# Designing a minibinder for a Dps-family protein

The target is a DNA-binding ferritin-like protein (Dps family) from Micromonosporaceae.

Target sequence: MGIQDIVEGKKQWRAHVARVKALPPDYQIVYKEMQKYLFKVGPIDLADGRLLPEIVDFFEEGVASGKGVLELIGKDVAAFCDDLIKDTRTYADVYQESISANPGTAEK

Starting binder sequence: SEEEEEPEDDEDQLELMRLMMDFMSRMYDILMDAEENGGASDEFIEELMRILRALMNMFLIIFLPP

Predicted structure:
Amino acid sequence: MGIQDIVEGKKQWRAHVARVKALPPDYQIVYKEMQKYLFKVGPIDLADGRLLPEIVDFFEEGVASGKGVLELIGKDVAAFCDDLIKDTRTYADVYQESISANPGTAEK
Amino acid sequence: SEEEEEPEDDEDQLELMRLMMDFMSRMYDILMDAEENGGASDEFIEELMRILRALMNMFLIIFLPP
Repeated sequence: MGIQDIVEGKKQWRAHVARVKALPPDYQIVYKEMQKYLFKVGPIDLADGRLLPEIVDFFEEGVASGKGVLELIGKDVAAFCDDLIKDTRTYADVYQESISANPGTAEK
Repeated sequence: SEEEEEPEDDEDQLELMRLMMDFMSRMYDILMDAEENGGASDEFIEELMRILRALMNMFLIIFLPP
């Protein structure tokens, strides 16, 4: 069922992108920065498909409250992202687990 | 081009593709090392495979043309 799942996923992704484009310009700029940072850091929850929509949920709430984006998340986008994913595993965490489970990997 | 997309958006999309490909490649390397060394549990291997499959599906959803 991979094809039908991909088609449904693309539909959901387009809807997600539309939500982002409906945000005020300052929110859109920060969202793009957060997205690039998260893809770079590689939190495992990224693959669940819930992380990015949850960010937009939070941003929409901020807009509804009349806040500017930096008032909502602070000036340090990376620090906000680090806090957002603090309870999730990243690539680096999985790598460390691999090393702990198999010490020979660390020496290669 | 009839498209109203800005060049900056295309560049951002290409960068996201590269970052996700890097993420998938790094996870693949961990999986291969874990299988080669033989010390990793079956549960850890299965988890790595599950994560990699989910990343590949997300990649197709975001970047593969319709």

All structures and outcomes here come from computation, and no affinity has been measured.

## Candidate 1

What happens when the binder takes L19E and R26Q in its first helix and I51K in its second?

Prediction: affinity falls sharply, and the starting design remains the baseline. L19 rests against the target's K36, F39 and K40, whereas glutamate keeps only F39. Q26 loses arginine's hydrogen bond to the target's K40 backbone. K51 gains salt bridges to the target's D45 and D48, yet the combination suffers, perhaps because charges now occupy two hydrophobic positions.

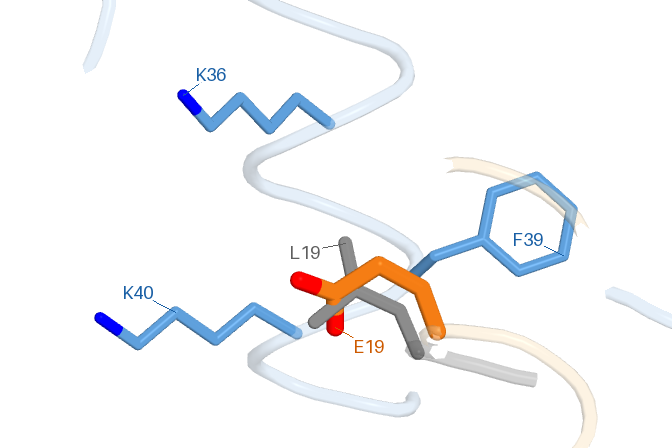
L19E beside the target's K36, F39 and K40, with the old side chain gray, the new one orange and target residues blue. Dashes in these pictures mark polar contacts in a single prediction; the text goes by what most predictions agree on, which may be fewer bonds.

## Candidate 2

How do D12W and N37H in the first helix fare alongside I51F?

Prediction: there is a large fall in affinity, so none is kept. W12 trades salt bridges with the target's K32 and K36 for packing on V17, Y31, K32 and Q35. F51 reaches beyond the target's I44 to P43, D45 and Y91, while H37 makes no lasting contact. The added packing may not repay the lost charge pairing.

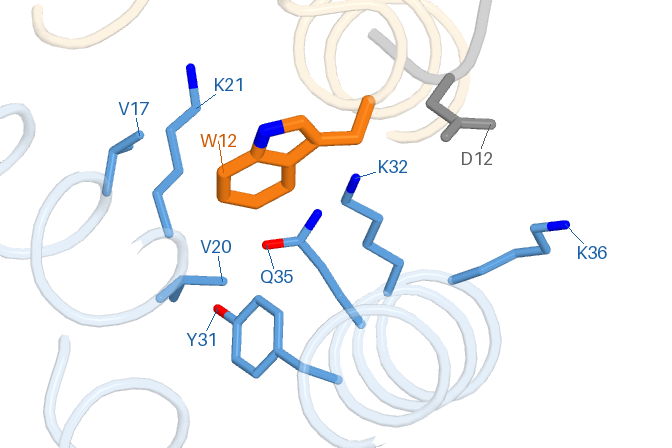
D12W with surrounding target residues, including Y31, K32, Q35 and K36.

## Candidate 3

What about I30E in the first helix, G39W in the connecting loop and L55I in the second helix?

Prediction: affinity falls steeply, leaving the baseline in place. I30 lies against the target's Y91, V94 and Y95, but glutamate retains only Y95. W39 adds packing on the target's Y95 and S98, and I55 still meets its A47. Putting a charge on a hydrophobic patch is a plausible cost, though it is not tested alone.

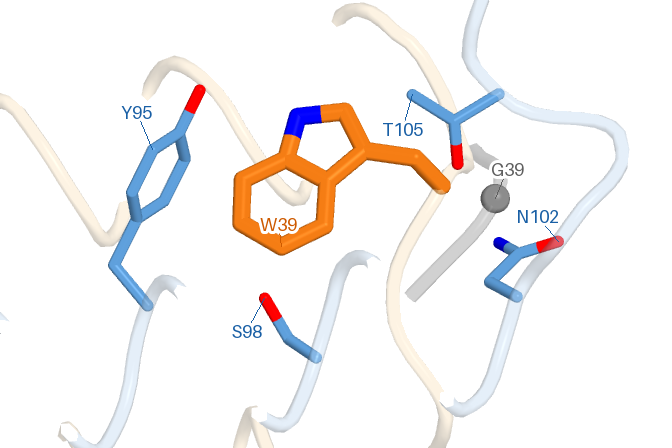
G39W near the target's Y95, S98, N102 and T105, with the old binder laid onto the new pose.

## Candidate 4

What does L19F do by itself?

Prediction: affinity falls, and leucine stays. Phenylalanine keeps the target's F39 and K40 but loses K36, and the binder's R26 loses its hydrogen bond to K40. Leucine's branched shape probably fits between the lysine stems better than a flat ring does.

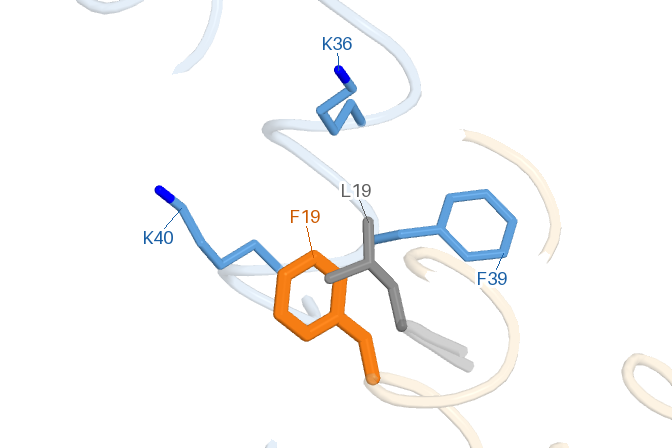
L19F beside the target's K36, F39 and K40.

## Candidate 5

How does R26H, in the middle of the first helix, compare?

Prediction: affinity rises, and this becomes the baseline. Histidine gives up the hydrogen bond to the target's K40 backbone, but hydrogen-bonds to its Y91 while still packing against it. The binder's F23 also gains the target's P43 and Y91. A compact polar ring seems well suited to tyrosine, offering both a flat face and a hydrogen-bonding partner.

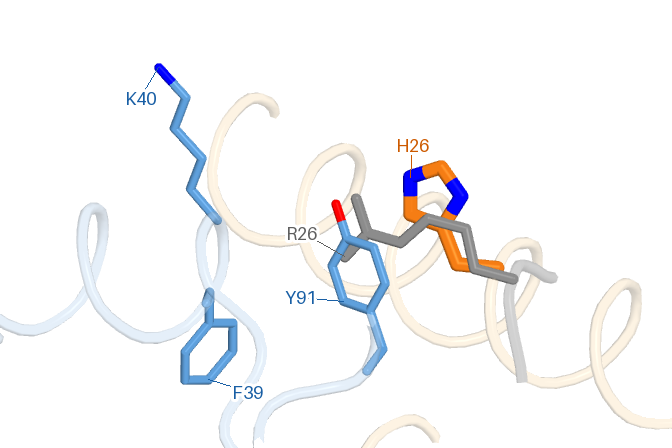
R26H with the target's F39, K40 and Y91.

## Candidate 6

What follows from N57K in the second helix and L64G in the tail?

Prediction: affinity rises, and both substitutions carry forward. Position 57 shifts its packing from the target's I6 to M1. Position 64 keeps its hydrogen bond to the target's K10, a backbone interaction that needs no side chain. These small changes do not clearly explain the gain.

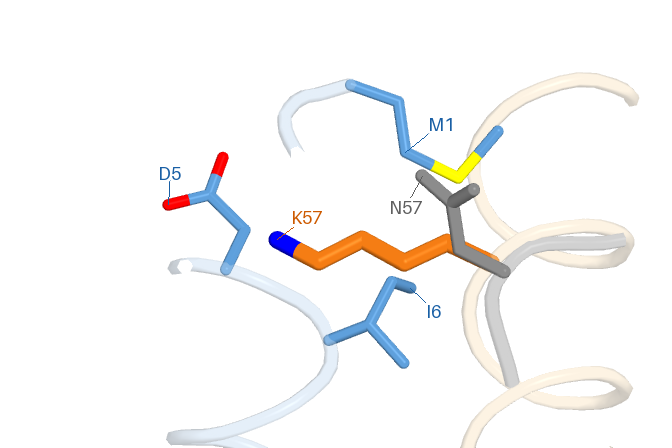
N57K near the target's M1, D5 and I6.

## Candidate 7

Where do M20A in the first helix, I62M in the second and terminal P66N take the design?

Prediction: affinity rises, making this trio part of the baseline. A20 still touches the target's F39. M62 keeps isoleucine's contact with the target's W13 and also reaches F39, while N66 only grazes K10 and R14. Flexible methionine may fill room freed by the smaller alanine, but no substitution can be credited separately.

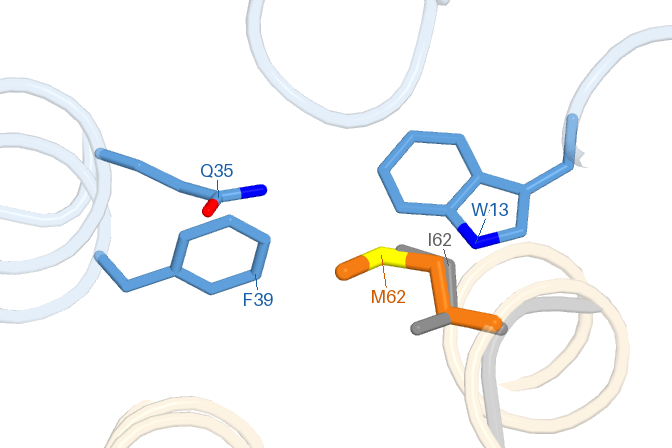
I62M with the target's W13, Q35 and F39.

## Candidate 8

What is the effect of E15W in the first helix with G39T in the loop?

Prediction: affinity falls a long way, and the baseline stands. No reliable binding arrangement emerges, so new contacts cannot be read. E15 forms a salt bridge with the target's K36, which tryptophan cannot do, whereas the binder's G39 hardly meets the target. The lost charge is a reasonable suspect, though threonine could also disturb the loop.

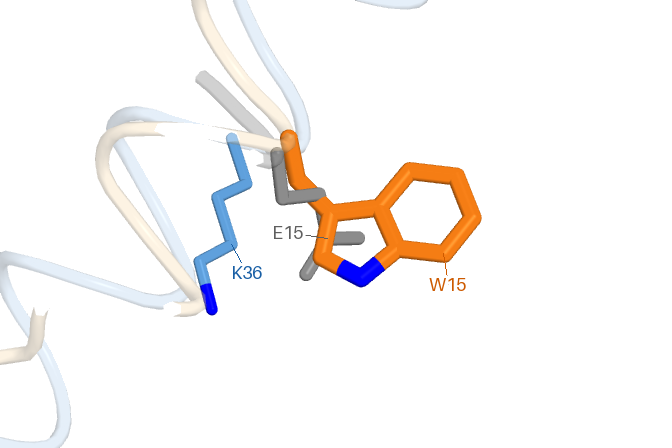
E15W near the target's K36, with the variant laid onto the earlier design's pose.

## Candidate 9

What does F23L change in the first helix?

Prediction: affinity falls, so phenylalanine is retained. F23 spans the target's G42, P43, L46 and Y91, but leucine reaches only Y91. The binder's H26 also loses its packing and hydrogen bond with that tyrosine. The larger ring appears both to fill this site and to support its neighbor.

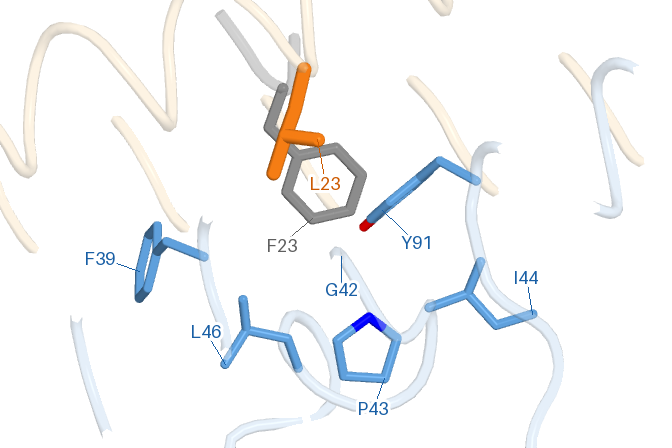
F23L among target residues including G42, P43, L46 and Y91.

## Candidate 10

How does the binder respond to D22R in the first helix and G39K in the loop?

Prediction: affinity is about unchanged, and neither is adopted. Position 22 has no persistent target contact with either charge. K39 merely brushes the target's A101 and P103, much as glycine brushes N102. Both side chains probably stay largely in solvent.

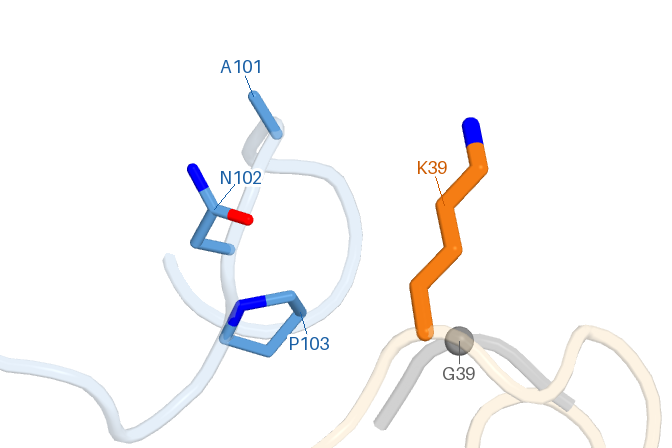
G39K near the target's A101, N102 and P103.

## Candidate 11

What comes of E5L near the N-terminus, with F44L and F59Y in the second helix?

Prediction: affinity holds roughly level, as does the baseline's sequence. Positions 5 and 59 make no sustained contact before or after. L44 keeps the target's S98 but loses V94, suggesting that this part of phenylalanine's packing contributes little.

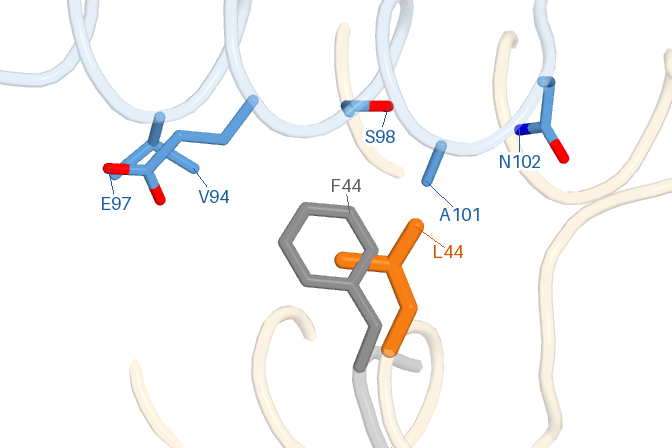
F44L near target residues including V94, E97 and S98.

## Candidate 12

And E6S near the N-terminus, with L14E and Y28D in the first helix?

Prediction: affinity hardly moves, and the baseline is kept. None of these positions steadily engages the target, with old or new side chains. That likely explains why even exchanging hydrophobic residues for acids is tolerated.

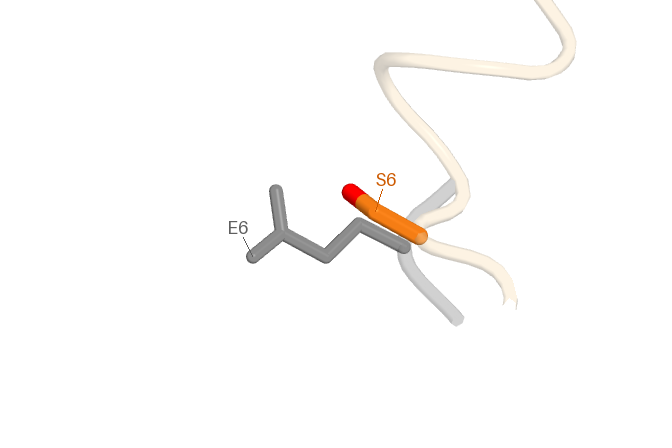
E6S, with no target residue close enough to draw.

## Candidate 13

What happens when G39K is paired with F59Y?

Prediction: no clear change in affinity results, so neither carries forward. K39 skims the target's P103, and position 59 stays out of steady contact. The binder's N37 loses the target's T105, apparently at little cost.

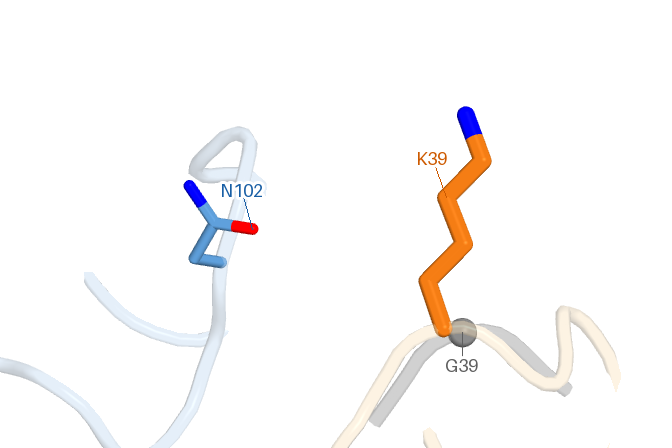
G39K near the target's N102.

## Candidate 14

What does D29F do in the first helix?

Prediction: affinity stays about the same, and the baseline keeps aspartate. Phenylalanine packs against the target's Y95, where aspartate has no regular contact. The ring may be too exposed for this extra packing to matter.

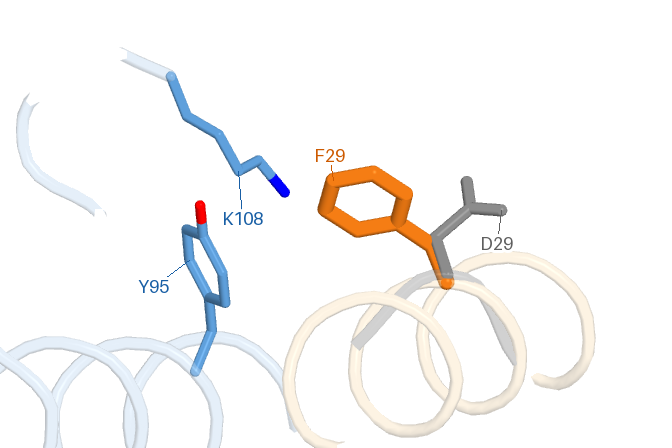
D29F near the target's Y95 and K108.

## Candidate 15

How do N37M in the first helix, L60R in the second and P65A in the tail fare together?

Prediction: affinity falls greatly, and all are discarded. The model finds no dependable placement for this binder. In the baseline, N37 touches the target's T105, P65 grazes its K10, and L60 packs on its I6 while hydrogen-bonding to K10 through the backbone. Arginine puts a positive charge beside that hydrophobic contact and lysine, a possible but unproven cause.

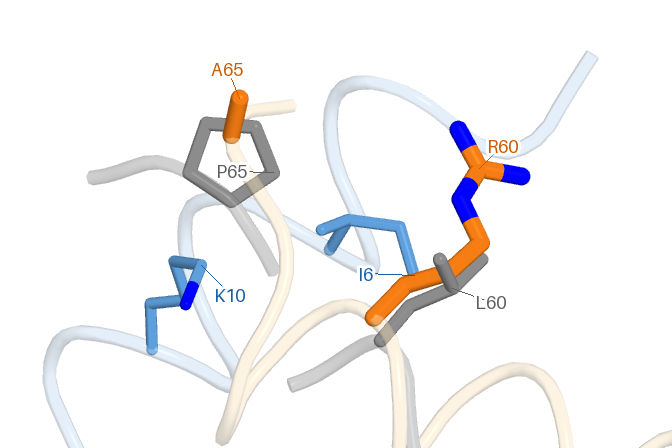
L60R and P65A near the target's I6 and K10, with the variant laid onto the earlier design's pose.

## Candidate 16

What about D9E, early in the first helix, together with G39K?

Prediction: affinity is essentially steady, and the baseline continues. The longer acid moves its salt bridge from the target's K32 to K21, plausibly an even trade. K39 now packs on the target's N102, without evident benefit.

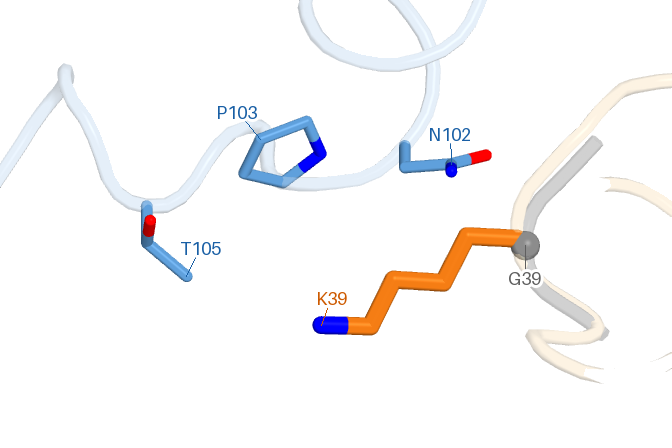
G39K near the target's N102, P103 and T105.

## Candidate 17

What is the effect of L16V in the first helix?

Prediction: affinity barely changes, and leucine remains. Valine preserves packing on the target's Q35 and F39, so a shorter hydrophobic side chain seems sufficient here.

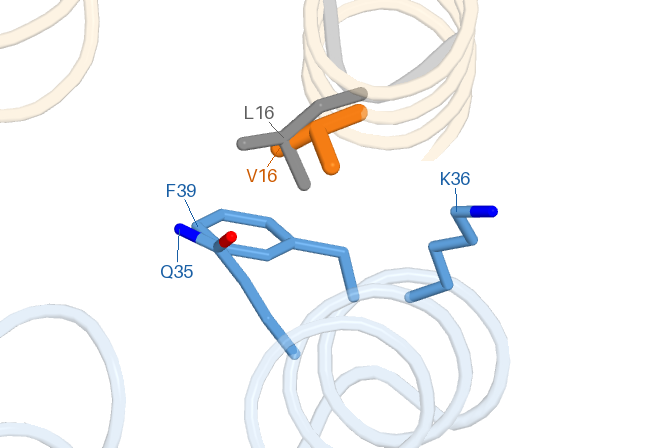
L16V beside the target's Q35, K36 and F39.

## Candidate 18

How does the binder fare with L19Y and M62Y?

Prediction: affinity falls, and the pair is not kept. Y62 retains the target's W13 and F39 and adds L52. Y19 keeps the target's F39 and K40 but loses K36, just as F19 does. That echo points toward position 19, though a cost from Y62 cannot be excluded.

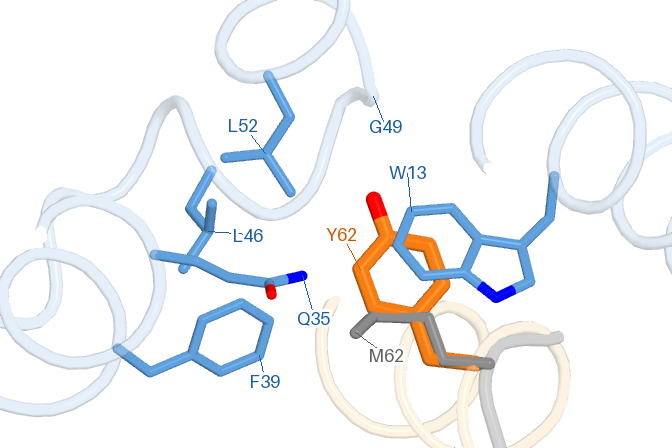
M62Y among target residues including W13, F39 and L52.

## What this target wants

The best design is candidate 7, carrying M20A, R26H, N57K, I62M, L64G and P66N. Its predicted affinity is far above the starting design's, and its interface is modelled with confidence.

Final binder sequence: SEEEEEPEDDEDQLELMRLAMDFMSHMYDILMDAEENGGASDEFIEELMRILRALMKMFLIMFGPN

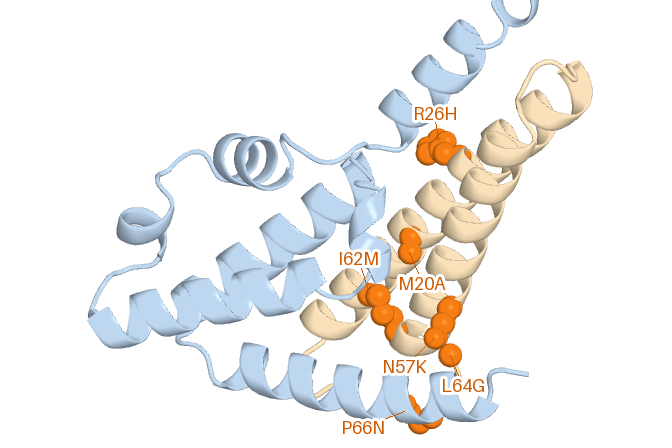
The final complex, with the target pale blue, the binder pale orange and side chains that differ from the start as orange spheres.

The predictions favor a hydrophobic center around the target's F39 and Y91. Single substitutions give the firmest guidance: on the binder, leucine is preferred to phenylalanine at 19, phenylalanine to leucine at 23, and histidine to arginine at 26. Position 16 accepts leucine or valine.

Combined substitutions suggest, less firmly, keeping the binder's acidic D12 and E15 opposite the target's K32 and K36, and its hydrophobic I30, I51 and L60 against Y95, I44 and I6, respectively. The best model also pairs a small A20 with a flexible M62 around the target's F39, while the backbone at binder positions 60, 61 and 64 hydrogen-bonds to the target's K10.

The predictions discourage aromatic rings at binder position 19, charges at those hydrophobic sites and tryptophan in place of the lysine-facing acids. Extra contacts at the rim, as from F29 or K39, bring no clear predicted gain.